# A nanobody against an XRE family transcriptional regulator

The target was an XRE family transcriptional regulator from Bacillales.

Target sequence: MIRSNLKAIADEAGISISRLSAEINHGKETVRKMYNDDMERYPRELLDKLCKHFNCEPGDLIKFEKDE

Starting nanobody sequence: EVQLVESGGGVVQPGGSLRLSCAASGFTLSTYTMYWYRQAAGIERELIASILRDGTTFYVDSVKGRFTISRDNSENTMYLQMNSLRAEDTGLYYCARFRNLSGSGERKPGEGPLYWGQGTLVTVSS

The two are predicted to dock like this:
């Protein structure tokens, strides 16, 4: 299953969902869904903004994990 | 090599002012979102202020109106002007930016997502 890694990054940096939403200029509810690993579809725009913000690749933000 | 060096901390009375400096080397400061954190004894580091690449600033409520983040791109240095200091502002102050991660696995186990230095100590005492 594809899992979001956003929570781990944000928590280690001590940045809240609200602050991150404001800093990347993206809707708070969408950022919250990704933070909580509750997102069925990852918008290209969100991934682009997060990669620019964290200086990372999409594979740092979302990871494939076996369901077993 | 990326380095961030904080300075300007010291001992000050309540109501006083200090200006902290964050000298950056190994990267151009204005091309990153930069952060100020502080850490009081026994408490997790707290994000208190940020300045975006375009100069937009954000503050936590506890410092808003008293602290001002700024930068001087010609000196590659960020500042935190702290006014109306209170005892609860006592702590170790850090500047930080996110690490450049290029692909999966570049961040080593145990490494956090931020660069920051040793910090500069601010003590507010009567």

All structures and binding effects described here were computed, and none was measured.

## The aromatic residues around target E23

Round 1 put F58R in CDR2 and N100R in CDR3 (numbered sequentially along the chain) into the starting nanobody, the first template. Introducing the pair greatly lowered predicted affinity. Binder F58 had rested against target R19, A22 and E23, while binder N100 only grazed target N55. The variant could not be placed reliably on the target. Replacing a flat ring with a positive charge beside target R19 was a plausible cause, but the substitutions were not tested separately.

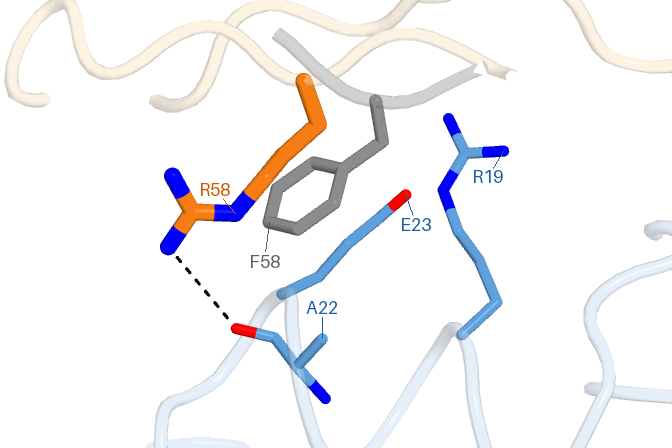
F58R is shown near target R19, A22 and E23, with the old side chain gray, the new one orange and target residues blue. Here and below, any dashes link polar atoms that lie close in one sampled model; the text counts only contacts that most of the models share.

In round 2, for the binder carrying F58Q and the CDR3 substitution R107Y, predicted association was disfavored relative to the template. Again no dependable bound structure emerged. The pair removed both the ring at position 58 and the salt bridge from binder R107 to target E12, and this round alone could not say which loss mattered.

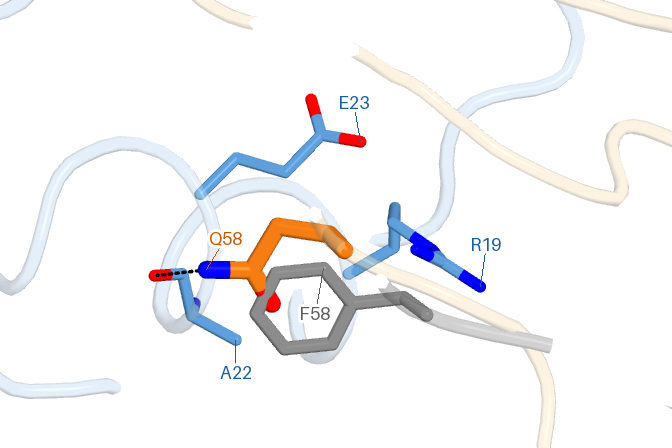
F58Q is shown with target R19, A22 and E23.

Round 3 made Y35L in CDR1, and the prediction was that it weakened binding. Binder Y35 had packed against target I15 and hydrogen-bonded to target E23 and H53. Leucine made no lasting contact, and binder T33 also lost its packing on target H53. Being shorter and nonpolar, leucine probably could neither reach nor satisfy those partners. The template kept Y35.

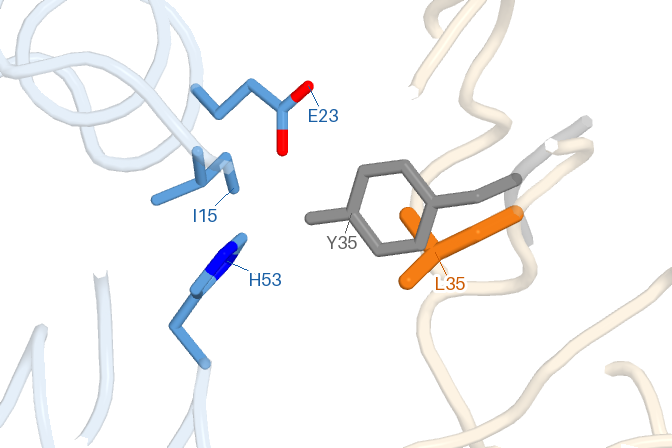
Y35L is shown with target I15, E23 and H53.

Round 4 combined F58W with L101H in CDR3, which was expected to lower binding. Tryptophan at 58 still touched target R19 but no longer A22 or E23. Binder L101 had packed against target C56 and D60, whereas histidine retained only C56. Either loss could have contributed, and neither substitution was kept. Notice that a larger ring did not automatically reach more of the target.

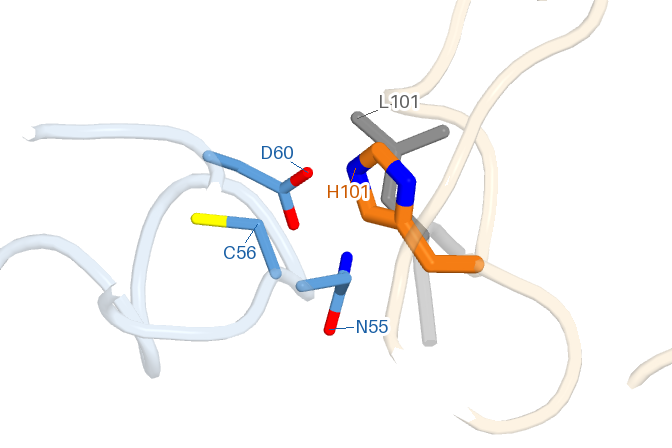
L101H is shown with target N55, C56 and D60.

## CDR3 beside target E12 and A13

When R107Y went in alone in round 5, predicted affinity held, and the template stayed as it was. The salt bridge to target E12 disappeared, and tyrosine found no regular partner. Charge pairs at a protein surface often contribute little, since water solvates both partners well. By inference, F58Q was the likelier source of the loss in round 2.

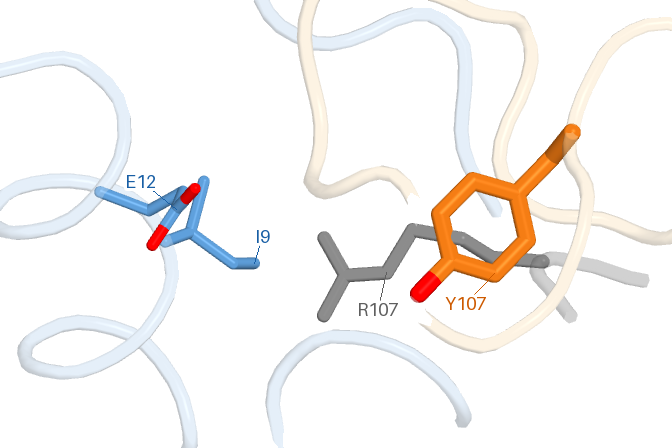
R107Y is shown with target I9 and E12.

Introducing P113V into CDR3 in round 6 raised predicted affinity. Proline had packed against target E12, and valine covered both E12 and A13 on that helix. Elsewhere, binder S102 gained a hydrogen bond to the backbone of target E57. The branched side chain may have fitted the helix more closely, or removing proline's ring may have let the loop settle. This variant became the template.

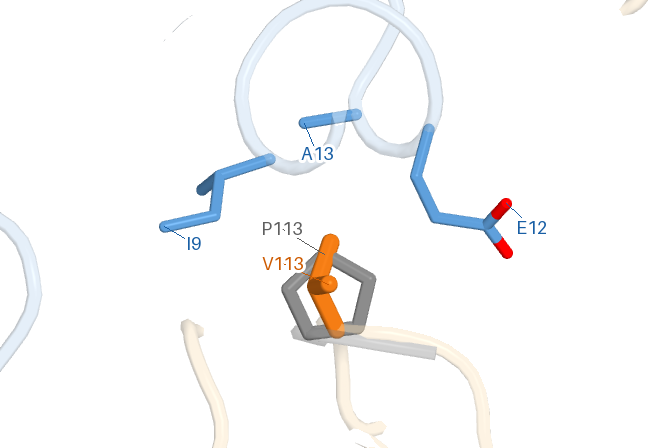
P113V is shown with target I9, E12 and A13.

## Side chains facing the target's helices

For the binder carrying T33I in CDR1 and S104N in CDR3, in round 7, modelled association was on par with the template. Isoleucine lay against target H53 as threonine had, and position 104 had no consistent contact in either form. Binder Y35 lost packing against target E23, with no evident net cost. Neither substitution was carried forward.

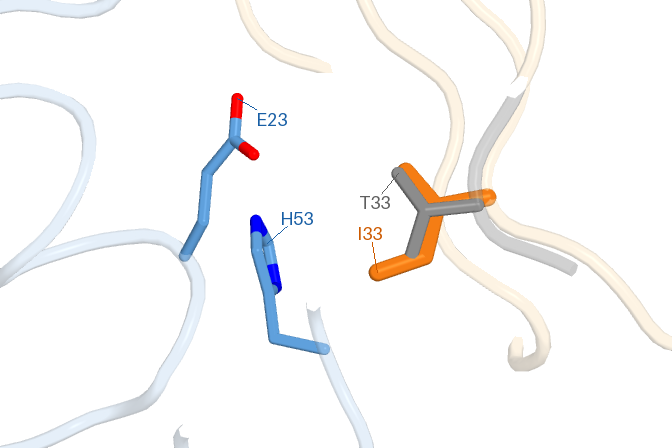
T33I is shown with target E23 and H53.

Round 8 made L52R in CDR2, which was predicted to weaken binding sharply. Leucine had packed against target E23. Arginine might seem a natural partner for glutamate, but it bonded to that residue's backbone and formed no salt bridge. Binder Y35 also lost packing on target E23, and the hydrogen bonds from binder S50 to target R19 and from binder S102 to target E57 disappeared. A long, positive side chain probably disturbed the arrangement around target R19. L52 stayed.

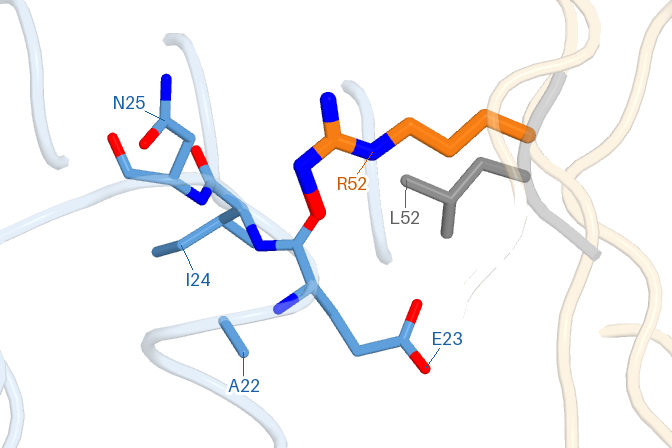
L52R is shown with target A22, E23, I24 and N25.

Round 9 introduced S50Q and F58R, both in CDR2, and was expected to lower binding greatly. Binder S50 had hydrogen-bonded to target R19 and E23, residues that binder F58 also covered. The variant had no trustworthy bound arrangement and was dropped. Crowding by glutamine and repulsion between arginines were both possible explanations.

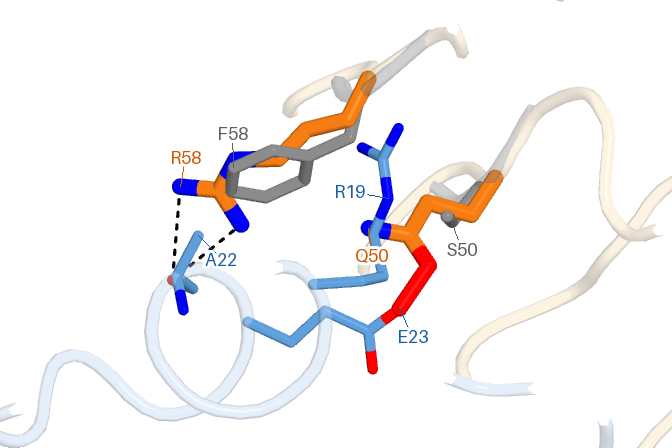
F58R and S50Q are shown with target R19, A22 and E23.

When L52F and the CDR3 substitution L114R went in for round 10, computed affinity fell steeply. The leucines had packed against target E23 and A13, respectively, and the variant's placement was too uncertain to show new contacts. Alanine's methyl group offers nothing to a charged side chain, and phenylalanine may have been too bulky at 52, but the blame could not be divided. The template was unchanged.

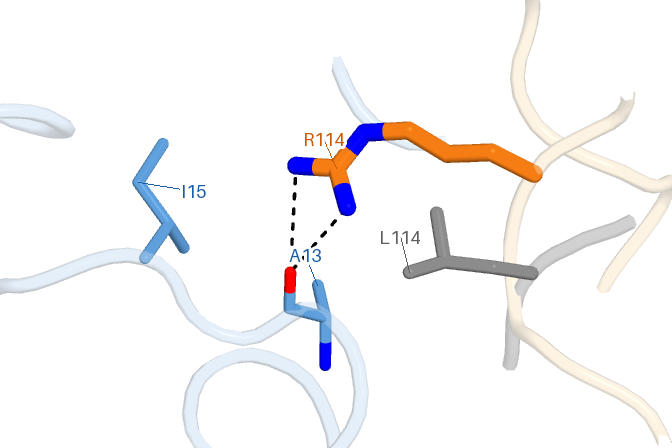
L114R is shown with target A13 and I15.

## CDR3 along target H53 to C56

Introducing F98Y and L101W into CDR3 in round 11 raised predicted affinity. In the template, binder F98 packed against target A13, I15 and F54. Tyrosine exchanged I15 for H53, hydrogen-bonded to that histidine, and used its backbone to bond to target N55. Binder L101 by then lay against target I9 and C56; tryptophan kept these and added D60, along with a backbone-to-backbone hydrogen bond to target N55.

Binder V113 also reached target I9, although the contacts of binder T33, Y35 and S102 with target H53, I15 and E57, respectively, were lost. The larger aromatics seemed to seat CDR3 more closely along the target loop. Both entered the template, and the credit belonged to the pair.

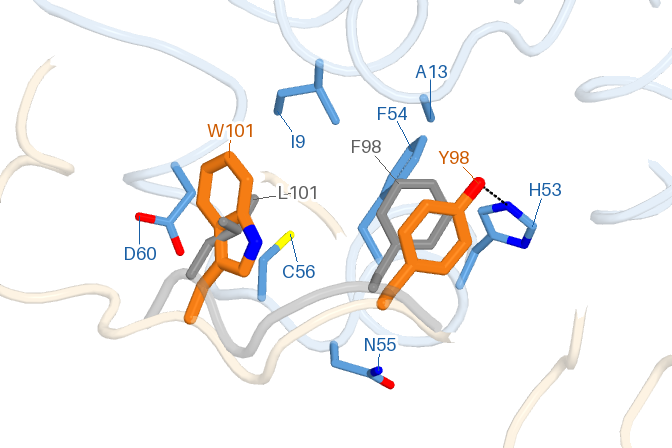
F98Y and L101W are shown with target I9, A13, H53, F54, N55, C56 and D60.

## The hydrogen-bonding positions and their surroundings

For the binder carrying T33V and S50T in round 12, predicted association was favored over the template. Binder T33 had only brushed target E23, whereas valine packed against target H53. Threonine at 50 preserved serine's hydrogen bonds to target R19 and E23 and added packing on E23, consistent with keeping a hydroxyl while gaining a methyl group. Binder Y98 lost its hydrogen bond to target H53, suggesting that bond was dispensable. Either substitution might have supplied the gain, and both were carried forward.

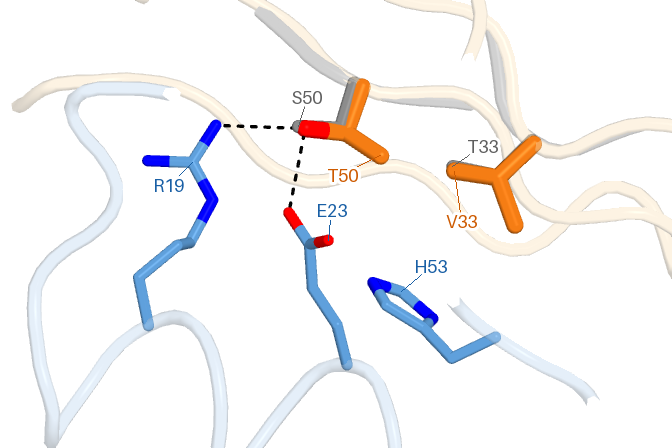
S50T and T33V are shown with target R19, E23 and H53.

Round 13 made Y32V and Y35F in CDR1, and the prediction was much weaker binding. Binder Y32 had rested on target N55, which valine scarcely reached. Without its hydroxyl, residue 35 lost its hydrogen bonds to target E23 and H53 and only skimmed E23. Target R19 gained a bond to the backbone of binder Y59 but lost packing with binder L47. Together with round 3, this suggested that Y35's hydroxyl mattered, although Y32V could have shared the cost. Both tyrosines stayed.

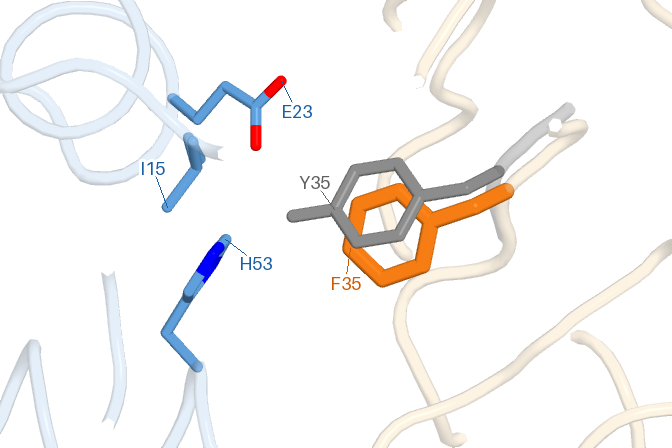
Y35F is shown with target I15, E23 and H53.

Round 14 introduced Y98Q and P109T in CDR3 and was expected to lower binding severely. Of tyrosine's partners on the target, A13, H53, F54 and N55, glutamine kept only F54. Binder Y35 also let go of target E23, and binder W101 lost its backbone bond to target N55. Position 109 had no stable contact before or after, so the missing ring at 98 was the likelier cause. The pair was discarded.

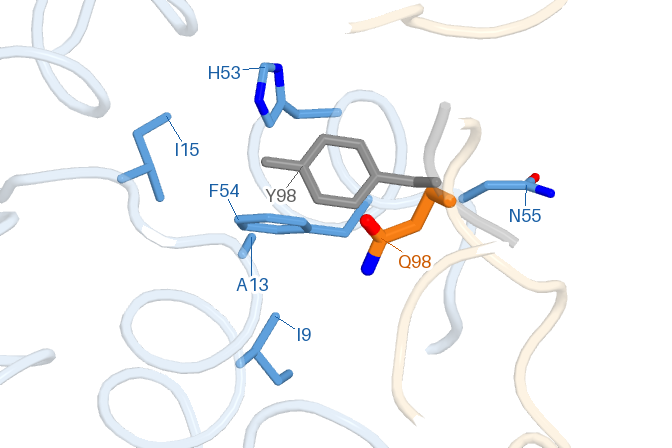
Y98Q is shown with target I9, A13, I15, H53, F54 and N55.

When V33S and Y98F went in for round 15, computed affinity fell. Serine hardly met target H53, where valine had packed. Phenylalanine retained target A13, F54 and the backbone bond to N55, but it too lost H53. Binder Y35 lost packing on target E23, and binder R53 its hydrogen bond to target N55. Thinner coverage of the histidine from both positions may have explained the decline, and the template stood.

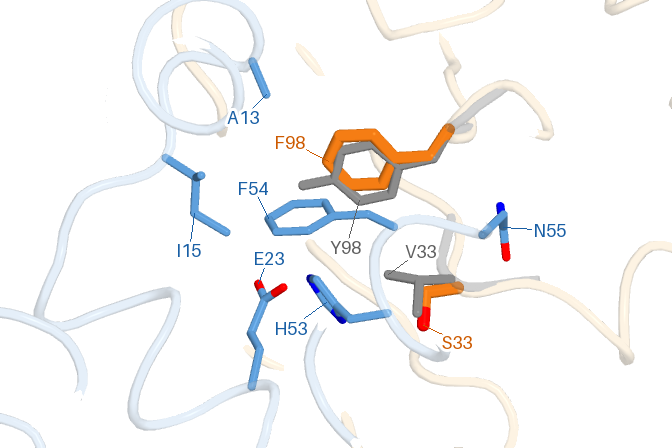
Y98F and V33S are shown with target A13, I15, E23, H53, F54 and N55.

Introducing T50V alone in round 16 greatly lowered predicted affinity. No convincing complex was obtained, but the chemistry was informative. Valine has nearly threonine's shape, with a methyl in place of the hydroxyl that had bonded to target R19 and E23. Since serine had also served here, the hydroxyl appeared to be the essential feature. T50 stayed.

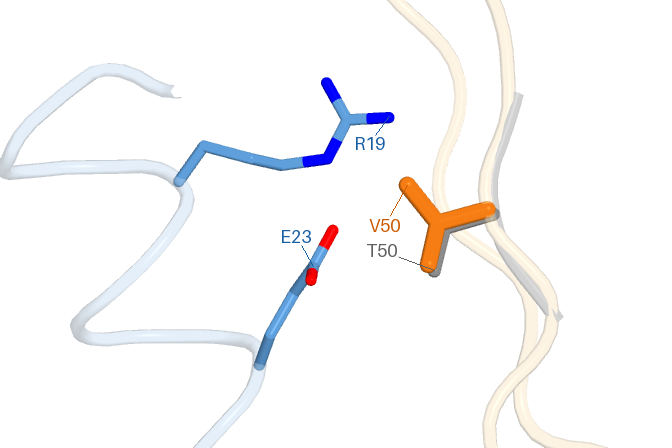
T50V is shown with target R19 and E23, with the variant laid onto the earlier design's pose.

For the binder carrying P109E in round 17, modelled association was level with the template. Neither proline nor glutamate made a persistent target contact, which probably explained the tolerance. Binder L47 lost packing on target R19 without an apparent penalty. The substitution was not adopted.

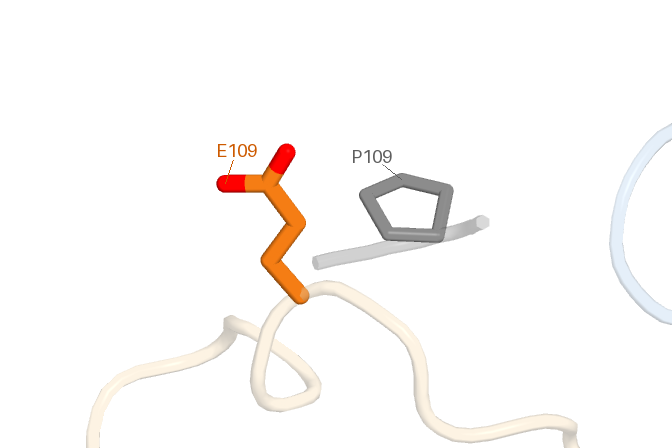
P109E is shown with the old binder laid onto the new pose.

## The interface as a whole

The best design was the template from round 12, carrying T33V, S50T, F98Y, L101W and P113V. It was predicted to bind far better than the starting nanobody, and its interface was modelled with confidence.

Final sequence: EVQLVESGGGVVQPGGSLRLSCAASGFTLSTYVMYWYRQAAGIERELIATILRDGTTFYVDSVKGRFTISRDNSENTMYLQMNSLRAEDTGLYYCARYRNWSGSGERKPGEGVLYWGQGTLVTVSS

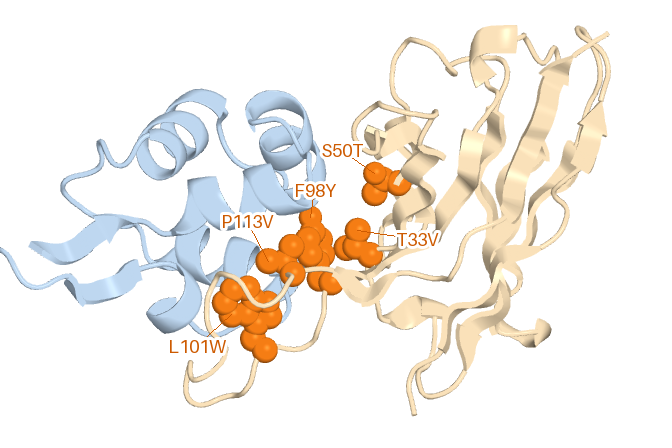
The final complex is shown with the target pale blue, the binder pale orange and the side chains that differ from the start as orange spheres.

Around target R19, E23 and H53, the predictions favored well-placed hydroxyls: tyrosine at binder position 35 and a small hydroxyl side chain at 50, with F58 and L52 packing alongside. Toward target H53 through C56, they favored aromatics at binder 98 and 101, best as the Y98 and W101 pair, supported by V33, Y32 and R53. At target A13, they favored nonpolar packing from binder V113, accompanied by L114 and framework Y37, though Y37 was never varied.

The predictions argued against removing the hydroxyls at binder 35 and 50, or replacing the rings at 58 and 98 with flexible polar chains. Every variant with arginine at 52, 58 or 114 fared much worse, although only L52R was tested alone. Binder positions 104, 107 and 109 tolerated the substitutions tried. Overall, the predictions favored close packing and hydrogen bonds from neutral groups over added charge at the interface.